The target is an AsnC family transcriptional regulator from Paracoccaceae.

Target sequence: MRCVFVQFRCQPGKTYEVADAIYDREVVSELYSTSGDFDLIAKVYIPEGEDVGHFLTKRLFDIPGISRTVTTMTFRAF

Starting antibody Fv: VH: QVQLVQSGAEVKKPGASVKVSCKAFGYTLTMYIIHWVRQAPGQGLEWVGWINPKNGDSNYAQKFQGRVTMTRDTSISTAYMELSRLRSDDTAVYYCARETKFLSVLRIWGQGTMVTVSS VL: DIQMTQSPSSVSASVGDRVTIACRASESIGSDLNWYQQRPGKAPQLLIYAASNLLSGVPSRFSGSGSGTDFTLTINSLQPEDFATYYCQQVYTDSWTFGGGTKLEIK

Backbone model:
């Protein structure tokens, strides 16, 4: 399992609806509301052998109410 | 696809009990609270209560306190509602519904189970 | 328990009409109010949450407003599929309560 972090900016008033949809996809281990330029951050499990971009697009990015995302790849856990 | 599938219609006599099942598909049962809502023929919706399938905690509407028991079996992804000492005014369609995680809304509903109480 | 009173109990209207449905709470519930649509023989479907937030995928002709004790659901330019029963629901307390419903019938 590879881990990536995804930040979500949501359309006004849609943050909790988007959070519910993200949680329902059962692909995140942790989901937080955040301050600043983004509304949510998720820790996402990527199965071995999966293309990260394809997986995220198929499983998360079709959720209505997302206006912007940023994906942070990870290299090493300490 | 996420869905809730309920057990079939029941006909009961007054004084009996009924146990309605609600099987979860396409998601992990323990991640969400399950509510039960009933609707008598031609009448409005009435909230019965909820169960947290993770730990078995429940909360019932005062009207049903002492007559309703909500349980679950996580090994078969199924929630249950049992209503005892049935009366004719317990005749209704009983729905299970899944509460969303963050909004306090019911988006996913079972198809409903008709329970008829008659002599 | 918080009582939820809907009015009217039924309304007759034509396609293209504007309809407003009222819901009143027996005590203040802030904005902790949802609206559901129920078509005959079907389970209820969520339309609006937190008084005024339209669920994604629900047509924009639906809108909700209000806070405290007085709430409204408005349907602009009724469509044939809108003829159904509508319920408000408070979620302010641990003991949830539905309104009595408003049946919207074709004239």
């Amino acid at each position: 399992m590879r881990c990536v972090f995804v930040q979500f900016r949501c359309q006004p008033g849609k943050t909790y609806e988007v959070a519910d949809a993200i949680y329902d996809r059962e692909v995140v281990s942790e989901l937080y509301s955040t301050s600043g330029d983004f509304d949510l951050i998720a820790k996402v499990y990527i199965p071995e052998g999966e293309d990260v971009g394809h997986f995220l697009t198929k499983r998360l990015f079709d959720i209505p109410g997302i206006s912007r995302t940023v994906t942070t790849m990870t290299f090493r856990a300490f | 696809q996420v869905q809730l599938v309920q057990s079939g219609a029941e006909v009961k006599k007054p004084g009996a009990s009924v146990k309605v099942s609600c099987k979860a598909f396409g998601y992990t049962l323990t991640m969400y609270i399950i509510h039960w809502v009933r609707q008598a023929p031609g009448q409005g919706l009435e909230w019965v209560g909820w169960i947290n399938p993770k730990n078995g905690d429940s909360n019932y509407a005062q009207k049903f306190q002492g007559r309703v028991t909500m349980t679950r079996d996580t090994s078969i992804s199924t929630a249950y509602m049992e209503l005892s000492r049935l009366r004719s005014d317990d005749t209704a369609v009983y729905y299970c519904a899944r509460e969303t995680k963050f909004l306090s809304v019911l988006r996913i509903w079972g198809q409903g189970t008709m329970v008829t109480v008659s002599s | 328990d918080i009582q939820m009173t809907q009015s009217p109990s039924s309304v007759s209207a034509s396609v293209g009409d504007r309809v407003t449905i009222a819901c009143r709470a027996s005590e203040s519930i802030g904005s902790d109010l949802n609206w559901y649509q129920q078509r005959p023989g079907k389970a209820p479907q969520l339309l609006i949450y937190a008084a005024s937030n339209l669920l994604s995928g629900v047509p924009s002709r639906f809108s909700g407003s209000g806070s405290g004790t007085d709430f409204t659901l408005t349907i602009n330019s009724l469509q044939p599929e809108d003829f159904a029963t509508y319920y408000c629901q408070q979620v302010y307390t641990d003991s949830w309560t539905f309104g009595g419903g408003t049946k919207l019938e074709i004239k």

Every structure and change in binding described here is a computer prediction, and none has been measured.

What happens with VH T100S, in CDR-H3 (numbering each chain sequentially)? Predicted affinity is about unchanged, so the starting antibody remains the working design, the best so far. Threonine lies against the target's helical D20 and hydrogen-bonds to it, while serine, a methyl group smaller, only grazes it. That suggests these contacts contribute little.

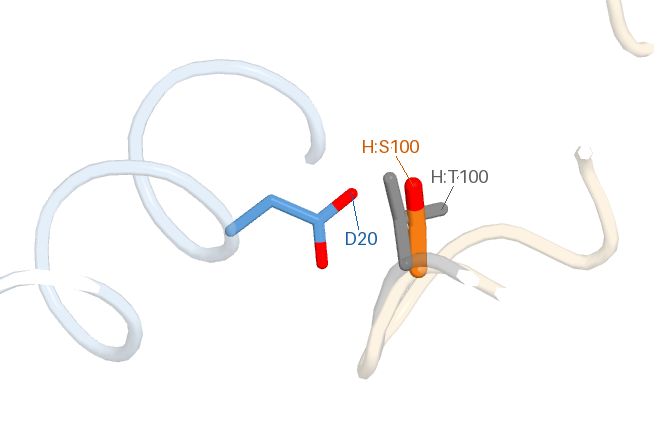
VH T100S beside target D20, with the old side chain in gray, the new one in orange and the target in blue. In every panel, a dashed line is a polar contact in that particular model; the discussion ignores those that don't recur across predictions.

How does VH F102R fare in the same loop? It scores below the working design and is dropped. Phenylalanine nestles among target Y16, A19, D20, Y23 and L31, with a backbone hydrogen bond to D20. Arginine cannot be placed reliably, but its charge is plausibly a poor match for this largely hydrophobic patch.

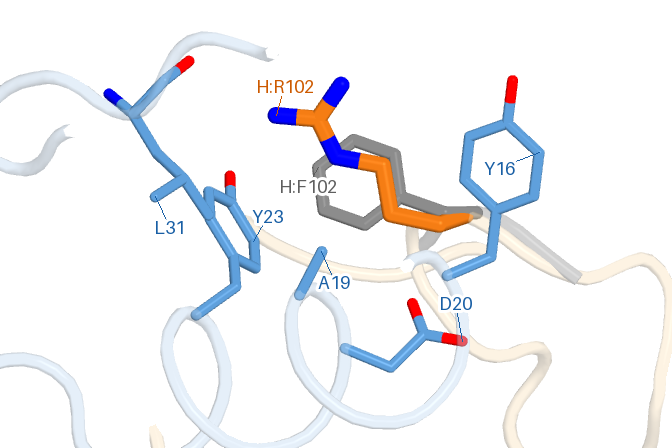
VH F102R, laid onto the earlier design's pose, with target Y16, A19, D20, Y23 and L31.

What does a larger ring do in CDR-H1, with VH Y32W? The variant scores level with the working design, and tyrosine stays. Tyrosine rests against target Y23 and hydrogen-bonds to D24, whereas tryptophan leans on both without that bond. The added packing may offset the lost polar contact.

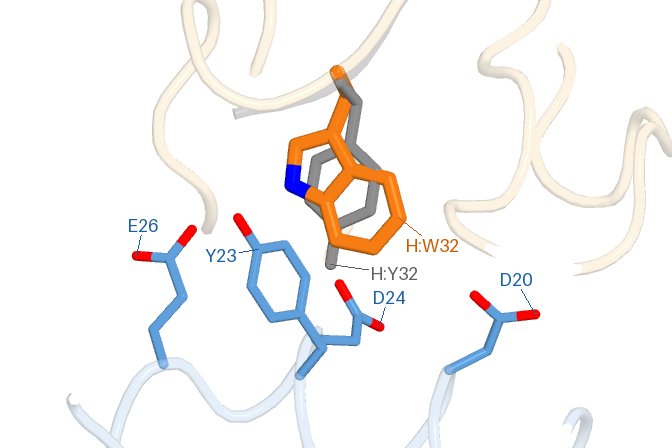
VH Y32W with target D20, Y23, D24 and E26.

And VL S31N, in CDR-L1? This step leaves predicted affinity much as it was and is not kept. Serine has no consistent contact with the target, which may be why the swap matters little, though the asparagine's position is uncertain.

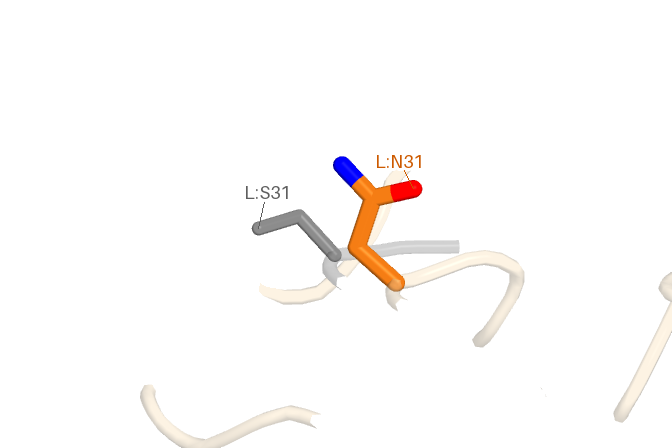
VL S31N, with no target residue close enough to be drawn.

What comes of VL S56R, in CDR-L2? Predicted affinity is lower, so serine stays. It hydrogen-bonds to target E17 through both backbone and side chain. Arginine has no dependable modelled position, but it may sit poorly near the positive target K14, despite the neighboring glutamate.

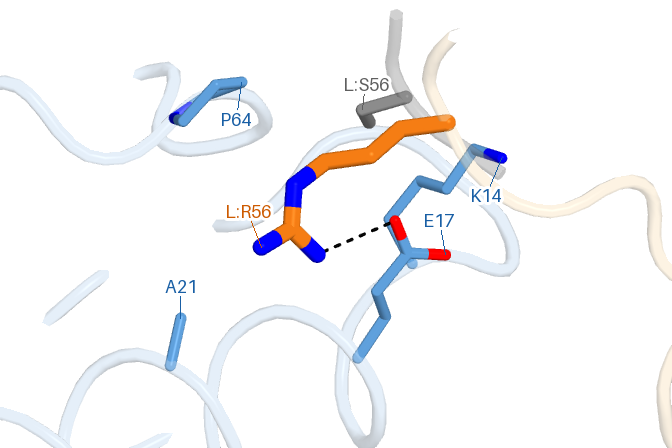
VL S56R with target K14, E17, A21 and P64.

Back in CDR-H3, how does VH F102L compare? It scores about even with the working design, which keeps phenylalanine. Whether leucine reproduces the ring's contacts around target A19, Y23 and L31 is unresolved. Set beside the arginine result, however, the tie suggests that hydrophobic character matters more here than aromaticity.

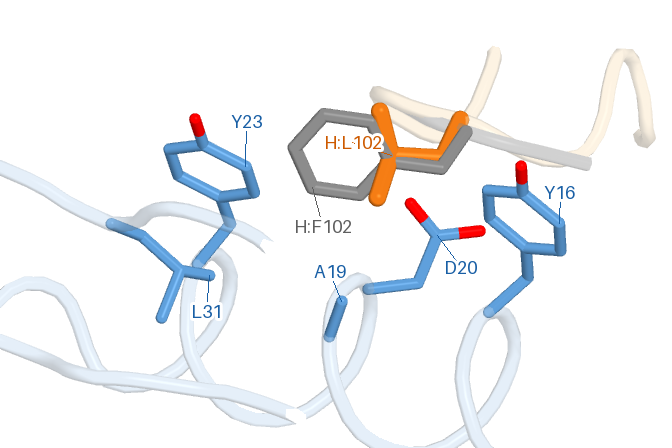
VH F102L with target Y16, A19, D20, Y23 and L31.

What about VH M31Y, in CDR-H1? Predicted affinity hardly moves, and the mutation is set aside. Methionine lies against target Y23 and the loop residue E26. Tyrosine might offer comparable packing, but its placement is too uncertain to say.

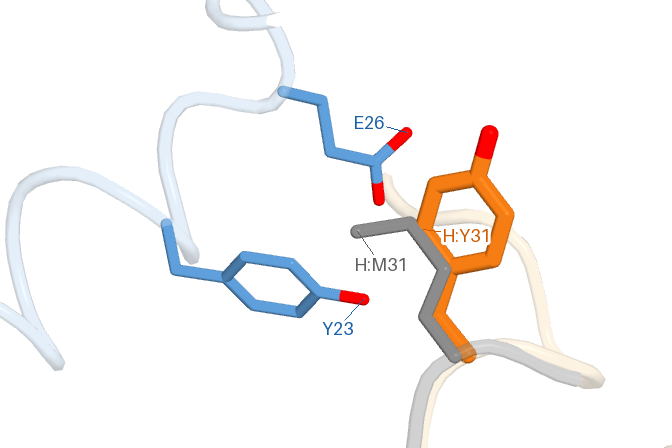
VH M31Y with target Y23 and E26.

What follows from exchanging positive residues in CDR-H3, with VH R98K? The two designs score alike, and arginine is retained. It forms a salt bridge with target D24, which the shorter lysine scarcely reaches. Perhaps a nearby positive charge is enough without the close pairing.

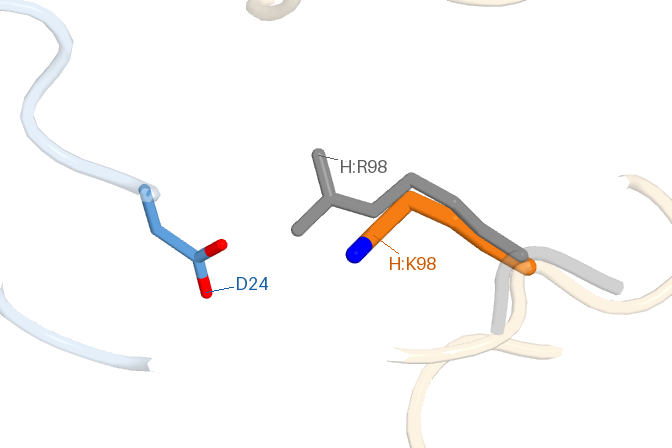
VH R98K with target D24.

How does CDR-L2 respond to VL S56H? There is no clear change in predicted affinity, so serine remains. The mutation removes the hydroxyl that bonds to target E17, and with no trustworthy position for histidine, the contacts do not explain the tie.

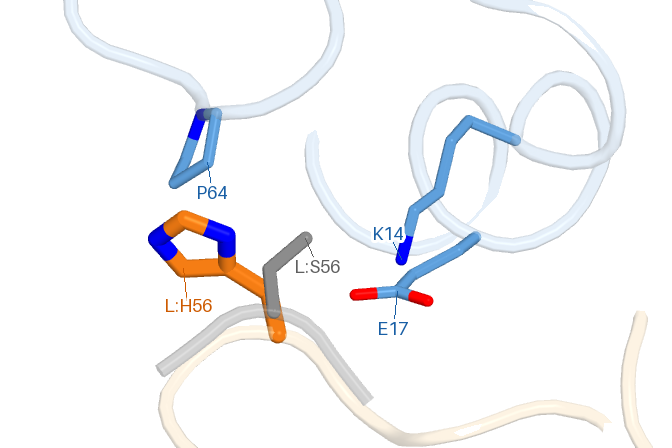
VL S56H with target K14, E17 and P64.

And VL S56I at the same site? It scores above the working design and takes its place. Isoleucine gives up serine's side-chain hydrogen bond to target E17, keeps the backbone one, and settles against K14, E17 and P64. Lysine and glutamate have hydrocarbon stems, and covering these along with the proline ring probably outweighs the lost bond. Elsewhere, VH T100 loses its hydrogen bond to target D20.

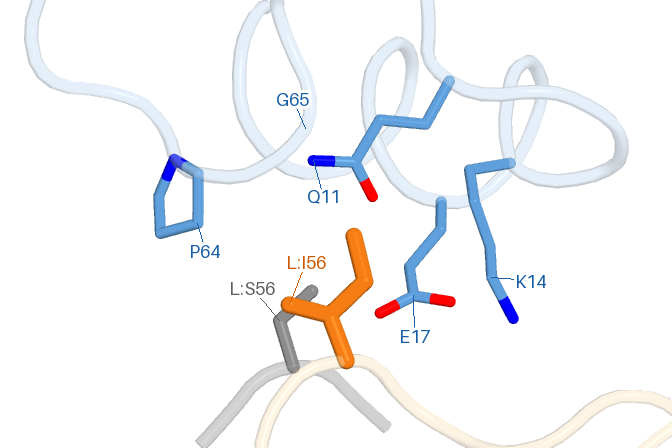
VL S56I with target Q11, K14, E17, P64 and G65.

With VL I56 carried forward, what does nearby VL N53S do? Predicted affinity holds steady, and the mutation is not adopted. Asparagine only brushes the target loop at G13 and K14, and serine brushes just K14, so there seems little to gain or lose.

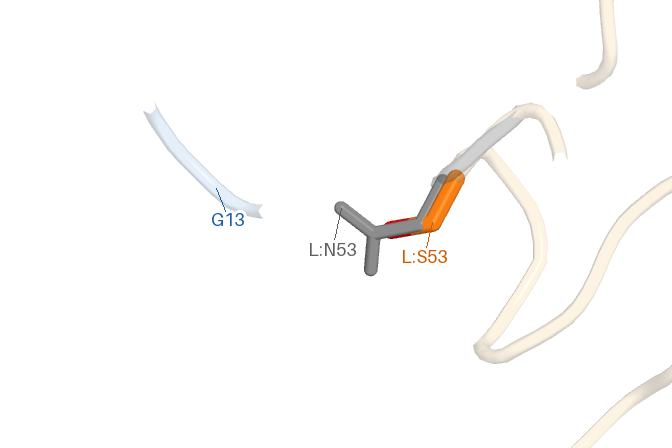
VL N53S with target G13.

What if CDR-H1 loses a hydroxyl, through VH Y32F? The result scores on a par with the working design, which is left alone. In this background, tyrosine's contact is its hydrogen bond to target D24. Phenylalanine trades that for packing against Y23 and D24, while VH T100 regains its bond to target D20. These changes appear to balance.

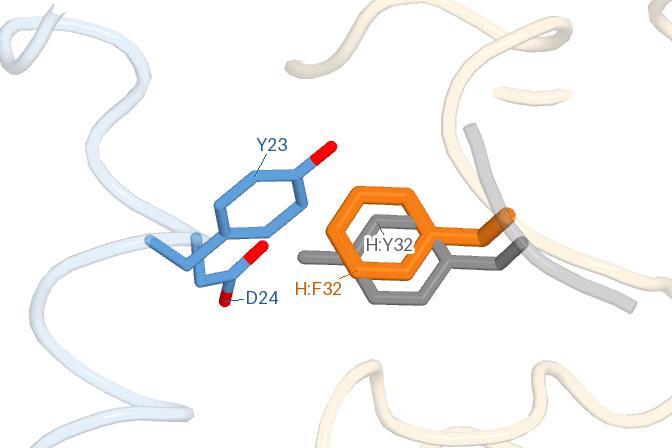
VH Y32F with target Y23 and D24.

Where does VL I56W land? It scores below the working design, and isoleucine stays. The tryptophan's position is unclear, but its broad, rigid ring may be unable to match isoleucine's fit against target K14, E17 and P64.

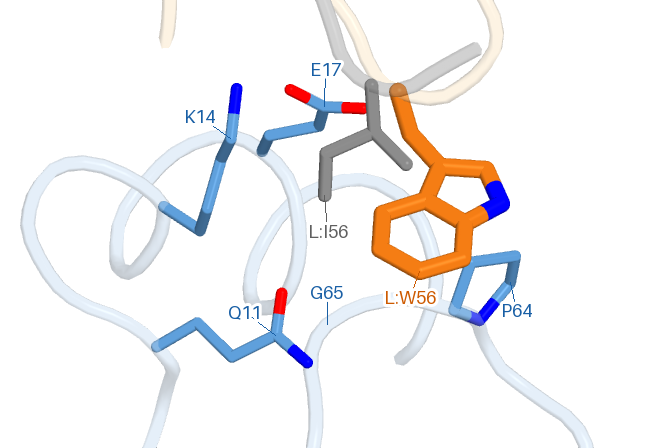
VL I56W with target Q11, K14, E17, P64 and G65.

What does reversing a charge in CDR-H3 do, with VH R107E? Predicted affinity is far lower, and the mutation is discarded. Arginine makes only glancing contact with target E17, and glutamate cannot be placed with confidence, so direct contacts do not explain so large a drop. Electrostatics might: the target helix presents E17, D20 and D24, which would attract arginine and repel glutamate even without touching them.

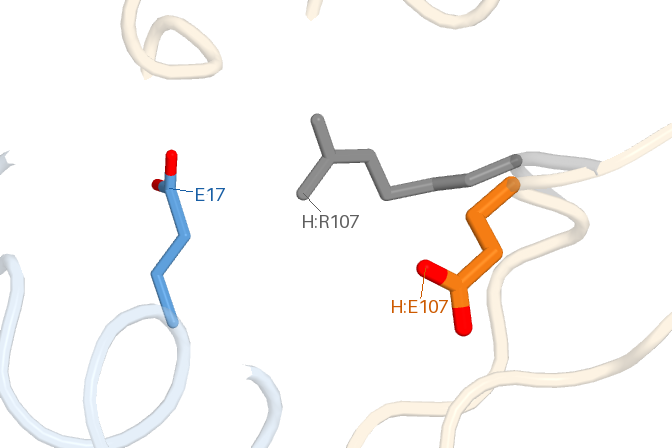
VH R107E, laid onto the earlier design's pose, with target E17.

How about VL I56V, which trims one carbon? This step gives lower predicted affinity, so isoleucine is kept again. Valine's contacts are uncertain, but it may be too short to span target K14, E17 and P64. Together with the other substitutions here, this points to a preference for a particular size and shape of hydrophobic group.

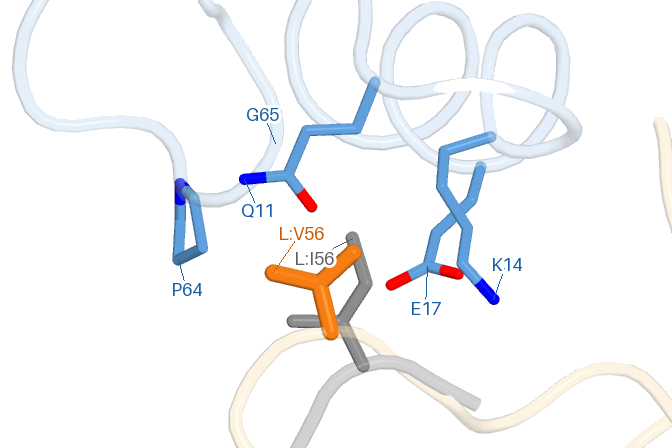
VL I56V with target Q11, K14, E17, P64 and G65.

What does a smaller ring do in CDR-H1, with VH Y32H? Predicted affinity is higher, and histidine joins the working design. It preserves tyrosine's hydrogen bond to target D24 and also presses against Y23, while VH M31 gains a backbone hydrogen bond to target Y23. Tryptophan and phenylalanine pack without bonding to D24, so a compact ring that does both may help the loop seat better.

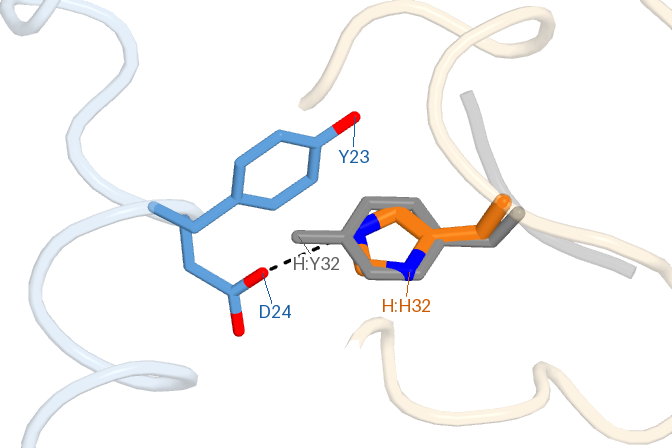
VH Y32H with target Y23 and D24.

Next door, what is the effect of VH M31R? The variant scores above the working design and is carried forward. Arginine retains methionine's packing against target Y23 and E26 and the backbone hydrogen bond to Y23. It adds a salt bridge with E26 and a hydrogen bond to the backbone of Y23. These additions probably explain the gain, consistent with uncharged tyrosine bringing none.

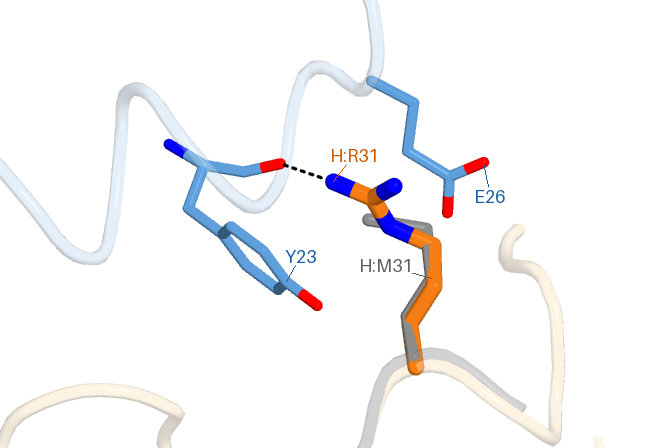
VH M31R with target Y23 and E26.

The best design overall combines VL S56I, VH Y32H and VH M31R. Its predicted affinity is far higher than the starting antibody's, and its interface is modelled with moderate confidence.

Final sequence: VH: QVQLVQSGAEVKKPGASVKVSCKAFGYTLTRHIIHWVRQAPGQGLEWVGWINPKNGDSNYAQKFQGRVTMTRDTSISTAYMELSRLRSDDTAVYYCARETKFLSVLRIWGQGTMVTVSS VL: DIQMTQSPSSVSASVGDRVTIACRASESIGSDLNWYQQRPGKAPQLLIYAASNLLIGVPSRFSGSGSGTDFTLTINSLQPEDFATYYCQQVYTDSWTFGGGTKLEIK

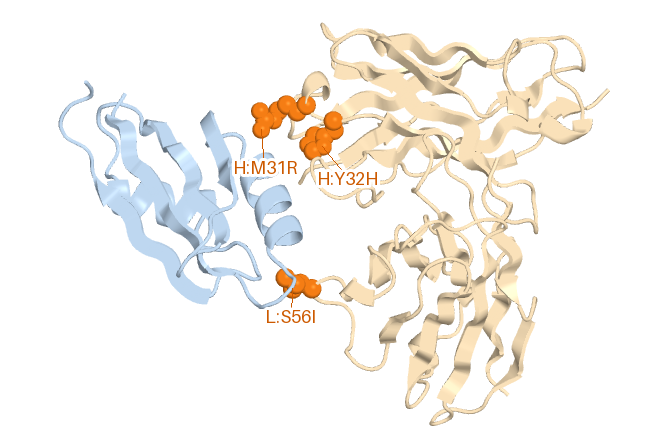
The whole final complex, with the target in pale blue, the antibody in pale orange and the side chains that differ from the start as orange spheres.

So what does this target want from a binder? The predictions favor a CDR-H3 that holds target D20 through the backbone of VH K101, F102 and L103, with a hydrophobic side chain, phenylalanine or leucine, at VH 102. Around the acidic helix they favor positive charge: arginine or lysine at VH 98, and arginine at VH 107. In CDR-H1 they prefer a small hydrogen-bonding ring at VH 32 for target Y23 and D24, and arginine at VH 31 for target E26, which VH T28 also hydrogen-bonds.

On the VL side, Y49 and L55 meet target E17, the backbone of VL L54 bonds to target K14, and VL 56 does best with the medium-sized, hydrophobic isoleucine. The predictions argue against arginine at VH 102, against arginine, tryptophan or valine at VL 56, and most strongly against a negative charge at VH 107.